# VOC family protein (Actinomycetes): nanobody mutation rounds

Target, VOC family protein: MLCRDEGEIDAYWANLSHVPDSEQCGWCKDRFGISWQIIPENMADLTRRPEQIGVMMGQKKIVIEELENA

Starting nanobody, numbered sequentially along the chain: QVQLVESGGGVVQTGDSLMLSCTVSGHTFSNSYEGWFRQTPRKQREFVAAIDLSDGEEIYGNSVKGRFTVSRDNAKNMVYLRMNSLKPEDTAVYFCAVILFPYNPDSGFYIRIYWGQGTQVTVSS

A model of the two together, with the target as the first chain:
């Protein structure tokens, strides 16, 4: 799932994520056991530096501001 | 078939060092990381450390930076986690992981993680 901004990420995440223990690096699992990855369209730009990749690997839902401020 | 086999877990005391090992087999990925996550009963799974297979760059979680070191033996296909100055808070099941960035024409990114079975590390006070 490609999202334009944090608002879209938050909306999809709230509707789809059903299994908290499965949440990692933008991945979530819905109530039917189907896995989804919810990521911003500019993810490549947000993970150019090692510091940004390290922040991403510690995220559940992708938080764009955390990657920008890394 | 990707296989991840961890070893080296155990019971140690506060201030001790411990090294975990993971044999990674069943694939050759050119654009991937190999590393470690951990999980405690009270918290969700937490990123610990990873190494970029393409250039050897190391990435650390904030809670372990300066205390833990990730490394890789390319000849043996093994990834290691050296844990120094261990604290009771480091008590967890440690999971070896392969993290992939396969490309998708629509996204440019698609992240997949393969997990090991985990090894218990217990740090006594």
């Amino acid at each position: 799932m490609l999202c334009r901004d944090e608002g879209e990420i938050d909306a999809y995440w709230a509707n789809l994520s059903h299994v908290p223990d499965s949440e990692q690096c933008g991945w979530c699992k819905d109530r039917f056991g189907i896995s989804w990855q919810i990521i911003p369209e500019n993810m490549a730009d947000l993970t150019r530096r090692p510091e940004q990749i390290g922040v991403m690997m510690g995220q559940k839902k992708i938080v764009i501001e955390e990657l920008e401020n890394a | 078939q990707v296989q991840l086999v961890e070893s080296g877990g155990g019971v140690v005391q506060t201030g001790d060092s411990l090294m975990l090992s993971c044999t990674v087999s069943g694939h050759t990925f050119s654009n991937s990381y190999e590393g470690w996550f951990r999980q405690t009963p009270r918290k969700q799974r937490e990123f610990v450390a990873a190494i970029d297979l393409s250039d050897g760059e190391e990435i650390y979680g904030n809670s372990v930076k300066g205390r833990f070191t990730v490394s890789r033996d390319n000849a043996k296909n093994m990834v290691y986690l050296r844990m120094n100055s261990l604290k009771p808070e480091d008590t967890a099941v440690y999971f070896c992981a392969v993290i992939l960035f396969p490309y998708n024409p629509d996204s440019g990114f698609y992240i997949r993680i393969y997990w090991g079975q985990g090894t218990q590390v217990t740090v006594s006070s």

Every structure and every binding effect on this page is a computational prediction, not a measurement.

## Ser54→Gly + Ser107→Tyr

The parent was the starting nanobody. Ser54, in CDR2, and Ser107, in CDR3, both lacked a steady contact with the target.

The entry for Ser54→Gly + Ser107→Tyr lists its predicted effect on binding as null, and the parent stayed as it was. Gly54 still touched nothing, and Tyr107 only grazed the target's Leu2. Binder Ile111 also gained a contact with target Met43. A large aromatic side chain probably adds little where it meets so little surface.

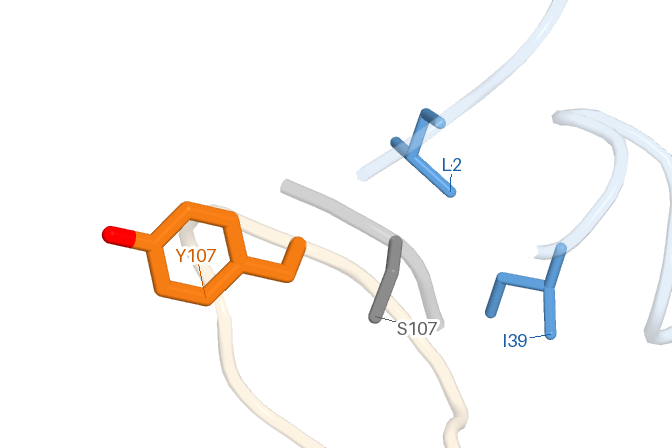
Close-up of Ser107→Tyr, with the old side chain in gray, the new one in orange and the target's Leu2 and Ile39 in blue. Only one of the repeated predictions is pictured each time, with dashes for its possible hydrogen bonds; the description keeps to bonds found in a majority of the models.

## Phe101→Ala + Ile111→Tyr

Both residues are in CDR3. In the parent, Phe101 sat against Met56 on a target helix. Ile111 packed against Cys25 and Met56, and its backbone hydrogen-bonded to the target strand residues Trp27 and Gln37.

The target bound by the Phe101→Ala + Ile111→Tyr variant is predicted to associate less readily than with the parent, which was kept. The model settled on no reliable pose, so there are no new contacts to read. One plausible factor is that Ala101 is too small to replace the ring against Met56, but the two mutations were not separated.

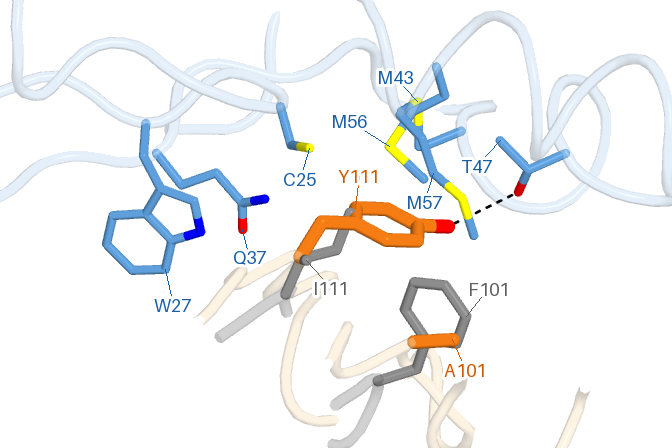
Close-up of Phe101→Ala and Ile111→Tyr, with the target's Cys25, Trp27, Gln37, Met43, Thr47, Met56 and Met57.

## Glu57→Thr + Ile99→Val

Glu57, in CDR2, lay against target Pro50, at a helix. Ile99, in CDR3, packed on target Met57.

Glu57→Thr + Ile99→Val is worth a look, because it is predicted to improve binding to the target. The gain was a plain one, and this variant became the parent. Thr57 still met Pro50 and Val99 still met Met57, so the contact partners do not explain the change. Uncharged Thr may simply suit nonpolar Pro50 better than charged Glu did, though Val99 could share the credit.

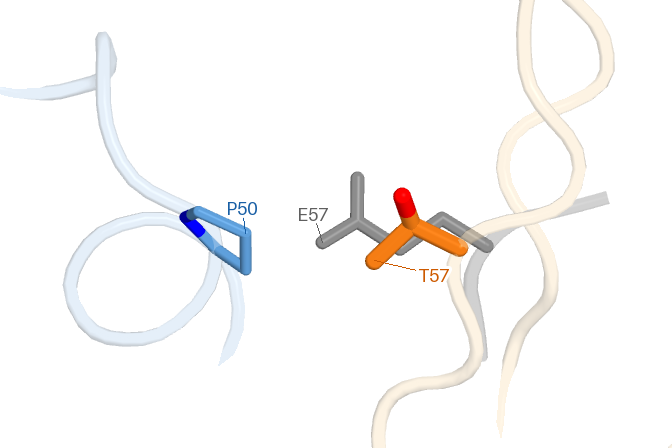
Close-up of Glu57→Thr beside the target's Pro50.

## Ser32→Ala + Leu53→Val

Ser32, in CDR1, and Leu53, in CDR2, made no steady contact with the target.

The entry for Ser32→Ala + Leu53→Val lists its predicted effect on binding as favorable, again by a plain margin, and the variant became the parent. Neither new residue touched the target. Elsewhere, the side chain of binder Arg45 gained a hydrogen bond to the backbone of target Asp21. That bond may have helped, but nothing shows how either mutation would have produced it.

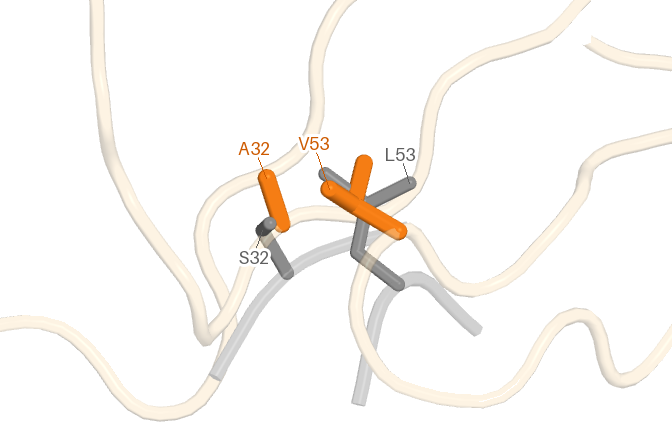
Close-up of Ser32→Ala and Leu53→Val, with no target residue near enough to be drawn.

## Phe101→Asp + Tyr110→Phe + Ile113→Thr

All three residues are in CDR3. In this parent Phe101 packed among target Thr47, Ile53 and Met56. Tyr110 packed on Ile39 and Met43, its backbone hydrogen-bonded to Gln37, and its side chain hydrogen-bonded to the backbone of Ala44. Ile113 lay against Gln24, Cys25 and Trp27.

The target bound by the Phe101→Asp + Tyr110→Phe + Ile113→Thr variant is predicted to associate far less readily than with the parent, which stayed in place. No trustworthy pose came out, so the new contacts are unknown. A likely contributor is the negative charge of Asp101, a poor match for Ile53 and Met56.

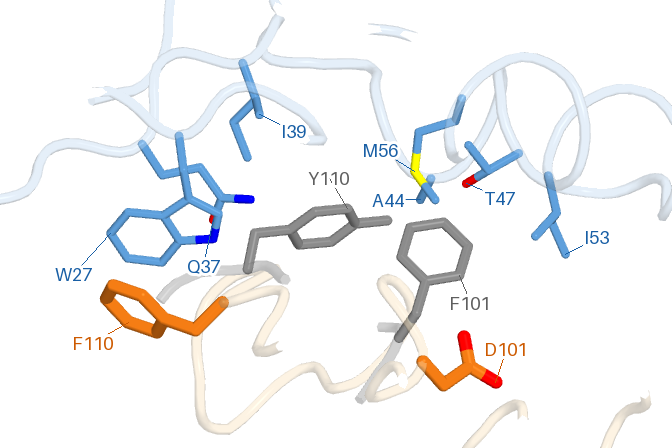
Close-up of Phe101→Asp and Tyr110→Phe, with the target's Trp27, Gln37, Ile39, Ala44, Thr47, Ile53 and Met56.

## Ile59→Val + Ile111→Gln

Ile59, in CDR2, packed on target Ile53. Ile111 still packed on Cys25 and Met56, with backbone hydrogen bonds to Trp27 and Gln37.

Ile59→Val + Ile111→Gln is worth a look, because it is predicted to impair binding to the target; the parent was kept. Val59 held Ile53 and added Gly54. Gln111 kept only a packing contact with Gln37, losing both backbone hydrogen bonds. Binder Arg45 lost its bond to Asp21, and Phe101 exchanged Thr47 for Met57. Polar Gln is probably a weak substitute for Ile beside Cys25 and Met56.

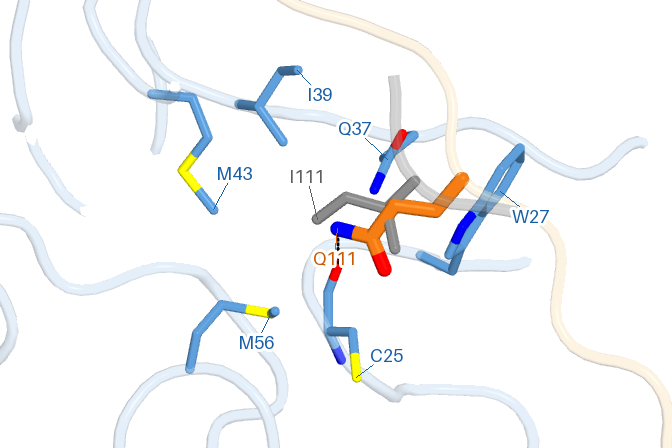
Close-up of Ile111→Gln, with the target's Cys25, Trp27, Gln37, Ile39, Met43 and Met56.

## Tyr33→Ile + Tyr110→Gln + Ile111→Ser

Tyr33, in CDR1, packed on target Ile53 and Met57. Tyr110 and Ile111 held the contacts described above, with Ile39, Met43 and Ala44 and with Cys25 and Met56, plus their backbone hydrogen bonds.

The entry for Tyr33→Ile + Tyr110→Gln + Ile111→Ser lists its predicted effect on binding as strongly unfavorable. The parent did not change. The whole pose shifted: Ile33 kept Met57 but not Ile53, Gln110 had no steady contact, and Ser111 packed on Trp27 and hydrogen-bonded to Gln37. Phe101 also came away from Thr47 and Met56. The loss of nonpolar surface at several places at once is the likely problem, with no way to apportion it.

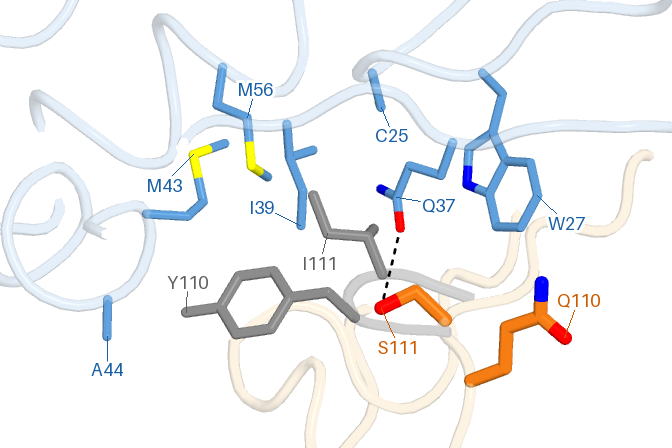
Close-up of Tyr110→Gln and Ile111→Ser, with the target's Cys25, Trp27, Gln37, Ile39, Met43, Ala44 and Met56.

## Ile111→Ser + Ile113→Phe

Ile111 packed on target Cys25 and Met56 and bonded through its backbone to Trp27 and Gln37, while Ile113 packed on Gln24, Cys25 and Trp27.

The target bound by the Ile111→Ser + Ile113→Phe variant is predicted to associate less readily than with the parent, which was retained. Ser111 kept the backbone bond to Trp27 and formed a side-chain hydrogen bond to Gln37, but no longer packed on Cys25 or Met56. Phe113 touched the same residues as Ile113 had. Small, polar Ser probably cannot make up for the lost nonpolar contact.

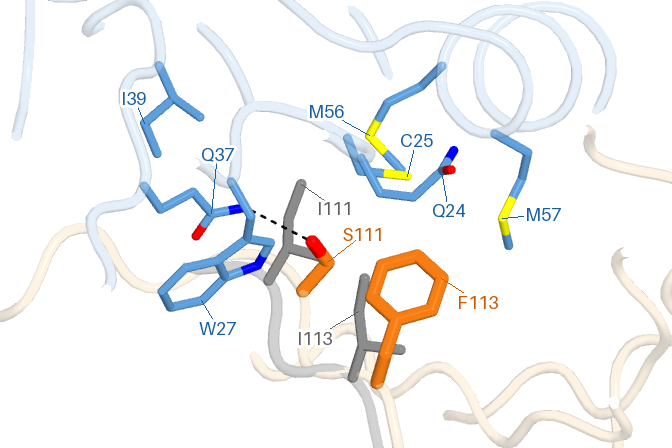
Close-up of Ile111→Ser and Ile113→Phe, with the target's Gln24, Cys25, Trp27, Gln37, Ile39, Met56 and Met57.

## Phe101→Trp + Ile113→Val

Phe101 packed on target Thr47, Ile53 and Met56, and Ile113 on Gln24, Cys25 and Trp27.

Phe101→Trp + Ile113→Val is worth a look, because it is predicted to impair binding to the target severely. The parent stayed. The pose shifted, leaving Trp101 on Thr47 alone and Val113 without a steady contact, while Tyr110 moved onto Trp27. Trp may be too bulky for the space Phe occupied, although Val113 may have contributed too.

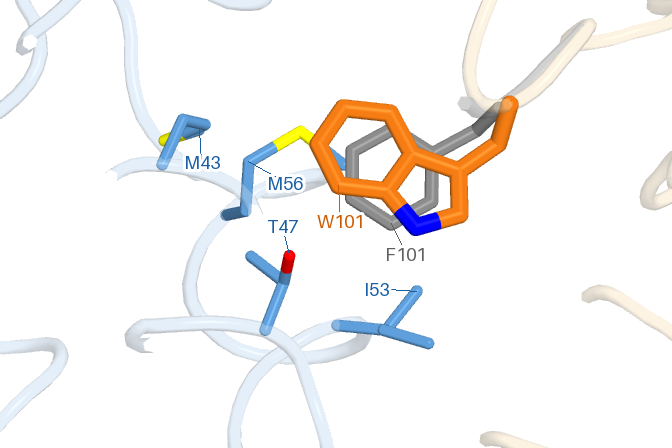
Close-up of Phe101→Trp, with the target's Met43, Thr47, Ile53 and Met56.

## Leu100→Ala + Pro102→Ile + Ile113→Leu

Leu100 and Pro102, both in CDR3, made no steady contact. Ile113 packed on target Gln24, Cys25 and Trp27.

The entry for Leu100→Ala + Pro102→Ile + Ile113→Leu lists its predicted effect on binding as strongly favorable, and the variant became the parent. Ala100 and Ile102 still touched nothing, and Leu113 kept Gln24 and Cys25 but not Trp27. Elsewhere, binder Ile59 gained Pro50, and Phe109 and Ile111 gained Met43, while Arg45 lost its bond to Asp21. The added nonpolar contacts may account for part of the gain, but no single mutation can be credited.

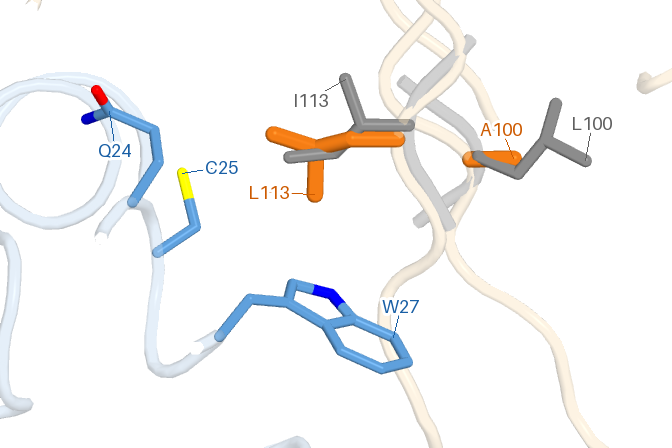
Close-up of Leu100→Ala and Ile113→Leu, with the target's Gln24, Cys25 and Trp27.

## Ile59→Val + Val99→Trp

In this parent Ile59 packed on target Pro50, Ile53 and Met57, and Val99 on Met57.

The target bound by the Ile59→Val + Val99→Trp variant is predicted to associate far less readily than with the parent, which was kept. Val59 lost Met57, while Trp99 still packed on it. Binder Phe37, Phe101 and Phe109 lost contacts with Gln24, Thr47 and Ala44 respectively, though Arg45 regained its bond to Asp21. Trp is much larger than Val and may have pushed its neighbors out of place.

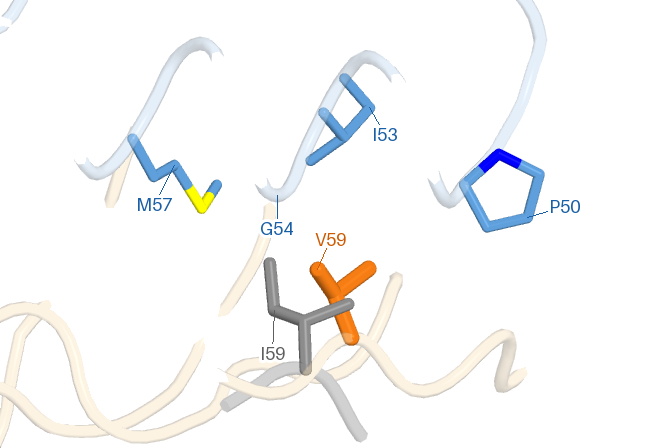
Close-up of Ile59→Val, with the target's Pro50, Ile53, Gly54 and Met57.

## Asn104→Asp + Leu113→Pro

Asn104, in CDR3, had no steady contact, and Leu113 packed on target Gln24 and Cys25.

Asn104→Asp + Leu113→Pro is worth a look, because it is predicted to impair binding to the target, so the parent remained. Asp104 touched nothing. Pro113 packed on Trp27 but gave up Gln24 and Cys25, and Phe101 lost Thr47. The compact, rigid Pro ring probably covers this patch less well than flexible Leu.

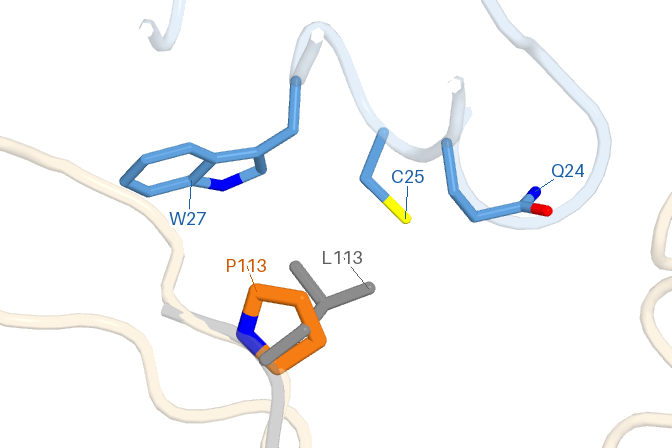
Close-up of Leu113→Pro, with the target's Gln24, Cys25 and Trp27.

## Ile111→Val + Leu113→Val

Ile111 packed on target Met43 and Met56 and hydrogen-bonded through its backbone to Trp27 and Gln37. Leu113 packed on Gln24 and Cys25.

The entry for Ile111→Val + Leu113→Val lists its predicted effect on binding as unfavorable, and the parent was unchanged. Val111 kept both backbone hydrogen bonds and Met56 but lost Met43; Val113 kept only Cys25. Val is smaller than either original residue, which probably explains the reduced contact.

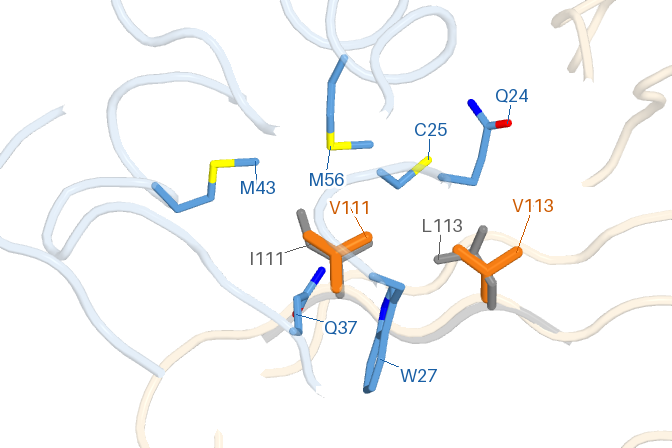
Close-up of Ile111→Val and Leu113→Val, with the target's Gln24, Cys25, Trp27, Gln37, Met43 and Met56.

## Asp52→Asn + Asp106→Tyr + Arg112→Pro

Asp52, in CDR2, and Asp106, in CDR3, made no steady contact. Arg112, in CDR3, only brushed target Trp27.

The target bound by the Asp52→Asn + Asp106→Tyr + Arg112→Pro variant is predicted to associate more readily than with the parent, by a plain margin, and this variant became the parent. The new residues touched no more than the old ones had, but Leu113 gained Trp27. That extra nonpolar contact may have helped; which mutation brought it about is unclear.

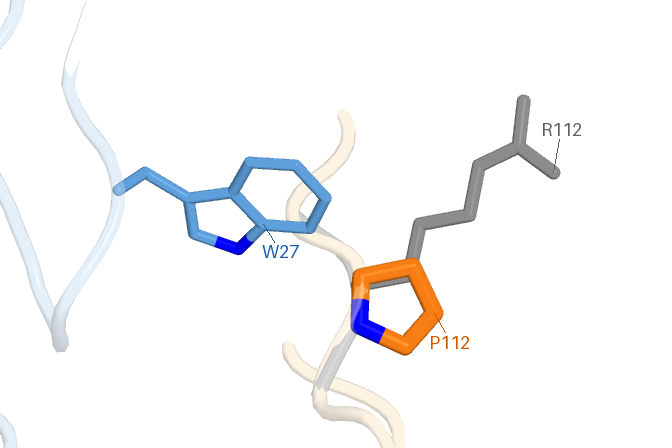
Close-up of Arg112→Pro beside the target's Trp27.

## Tyr33→Gln + Ile59→Leu

Tyr33 packed on target Ile53 and Met57, and Ile59 on Pro50, Ile53 and Met57.

Tyr33→Gln + Ile59→Leu is worth a look, because it is predicted to impair binding to the target by a large margin. The parent was kept. No dependable pose emerged, so the new contacts cannot be described. Polar Gln probably makes a poor replacement for the aromatic ring of Tyr beside Ile53 and Met57, but the share due to Leu59 is unknown.

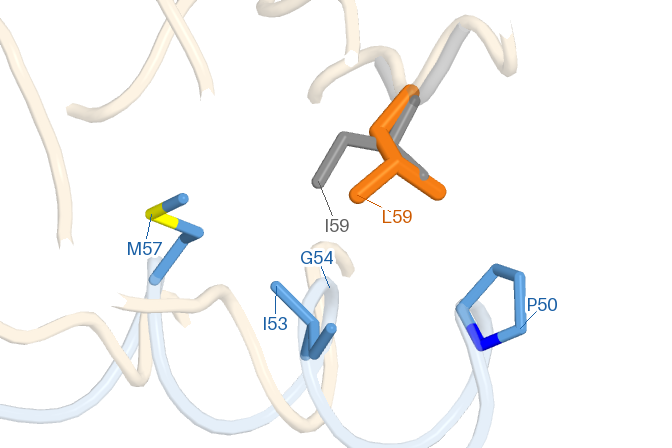
Close-up of Ile59→Leu, with the variant laid onto the earlier design's pose and the target's Pro50, Ile53, Gly54 and Met57 shown.

## Ile59→Glu + Phe101→Thr + Leu113→Pro

Ile59 packed on target Pro50, Ile53 and Met57, Phe101 on Thr47, Ile53 and Met56, and Leu113 on Gln24, Cys25 and Trp27.

The entry for Ile59→Glu + Phe101→Thr + Leu113→Pro lists its predicted effect on binding as strongly unfavorable, and the parent stayed. Again the model gave no reliable pose. A charged Glu59 facing Pro50, Ile53 and Met57 is a likely contributor, though all three positions had been in contact.

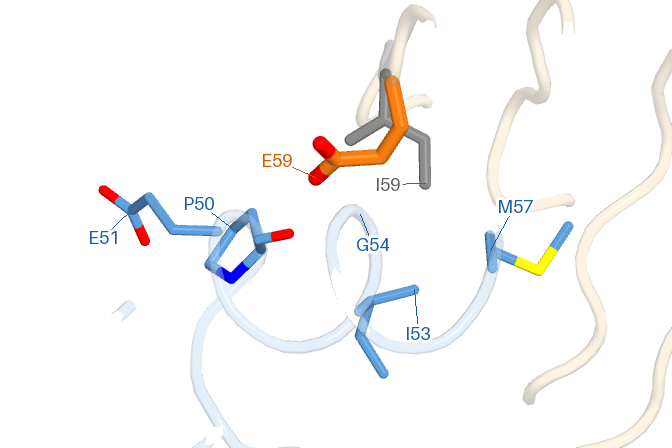
Close-up of Ile59→Glu, with the target's Pro50, Glu51, Ile53, Gly54 and Met57.

## The final design

The overall best is the variant from the Asp52→Asn + Asp106→Tyr + Arg112→Pro round, which also carries the mutations accepted before it. It is predicted to bind far better than the starting nanobody, with a confidently modelled interface.

Final nanobody: QVQLVESGGGVVQTGDSLMLSCTVSGHTFSNAYEGWFRQTPRKQREFVAAINVSDGTEIYGNSVKGRFTVSRDNAKNMVYLRMNSLKPEDTAVYFCAVVAFIYNPYSGFYIPLYWGQGTQVTVSS

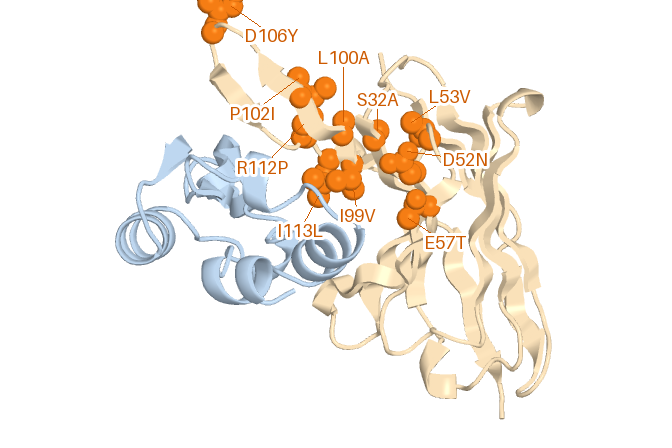
The whole final complex, with the target in pale blue, the binder in pale orange and the side chains that differ from the start as orange spheres.

## What this target wants from a binder

The predictions favor a mostly nonpolar binding surface. Tyr33, Ile59, Val99 and Phe101 meet the target's helix around Ile53, Met56 and Met57, with Ile59 and Thr57 also covering Pro50. On the other side, Ile111 and Leu113 cover Cys25, Trp27 and Met43, and the backbone of Ile111 bonds to Trp27 and Gln37.

At 101, the predictions favor Phe: every group containing Ala, Asp, Thr or Trp there fell behind. At 59 they favor Ile over Val, Leu or Glu, and at 111 Ile over Val, Ser, Gln or Tyr. At 113, Leu arrived with the largest gain, while groups with Val, Thr, Phe or Pro lost ground. Tyr33 is best left alone, and at 99 a small Val looks safer than Trp. Since mutations were always made together, these are preferences, not isolated effects.

What to avoid, on these predictions, is charge or added polarity facing the nonpolar helix, and side chains that are much too large or too small at the core positions. Residues away from the target still matter: two of the accepted groups changed only residues with little or no contact, and the contacts do not fully explain why they helped.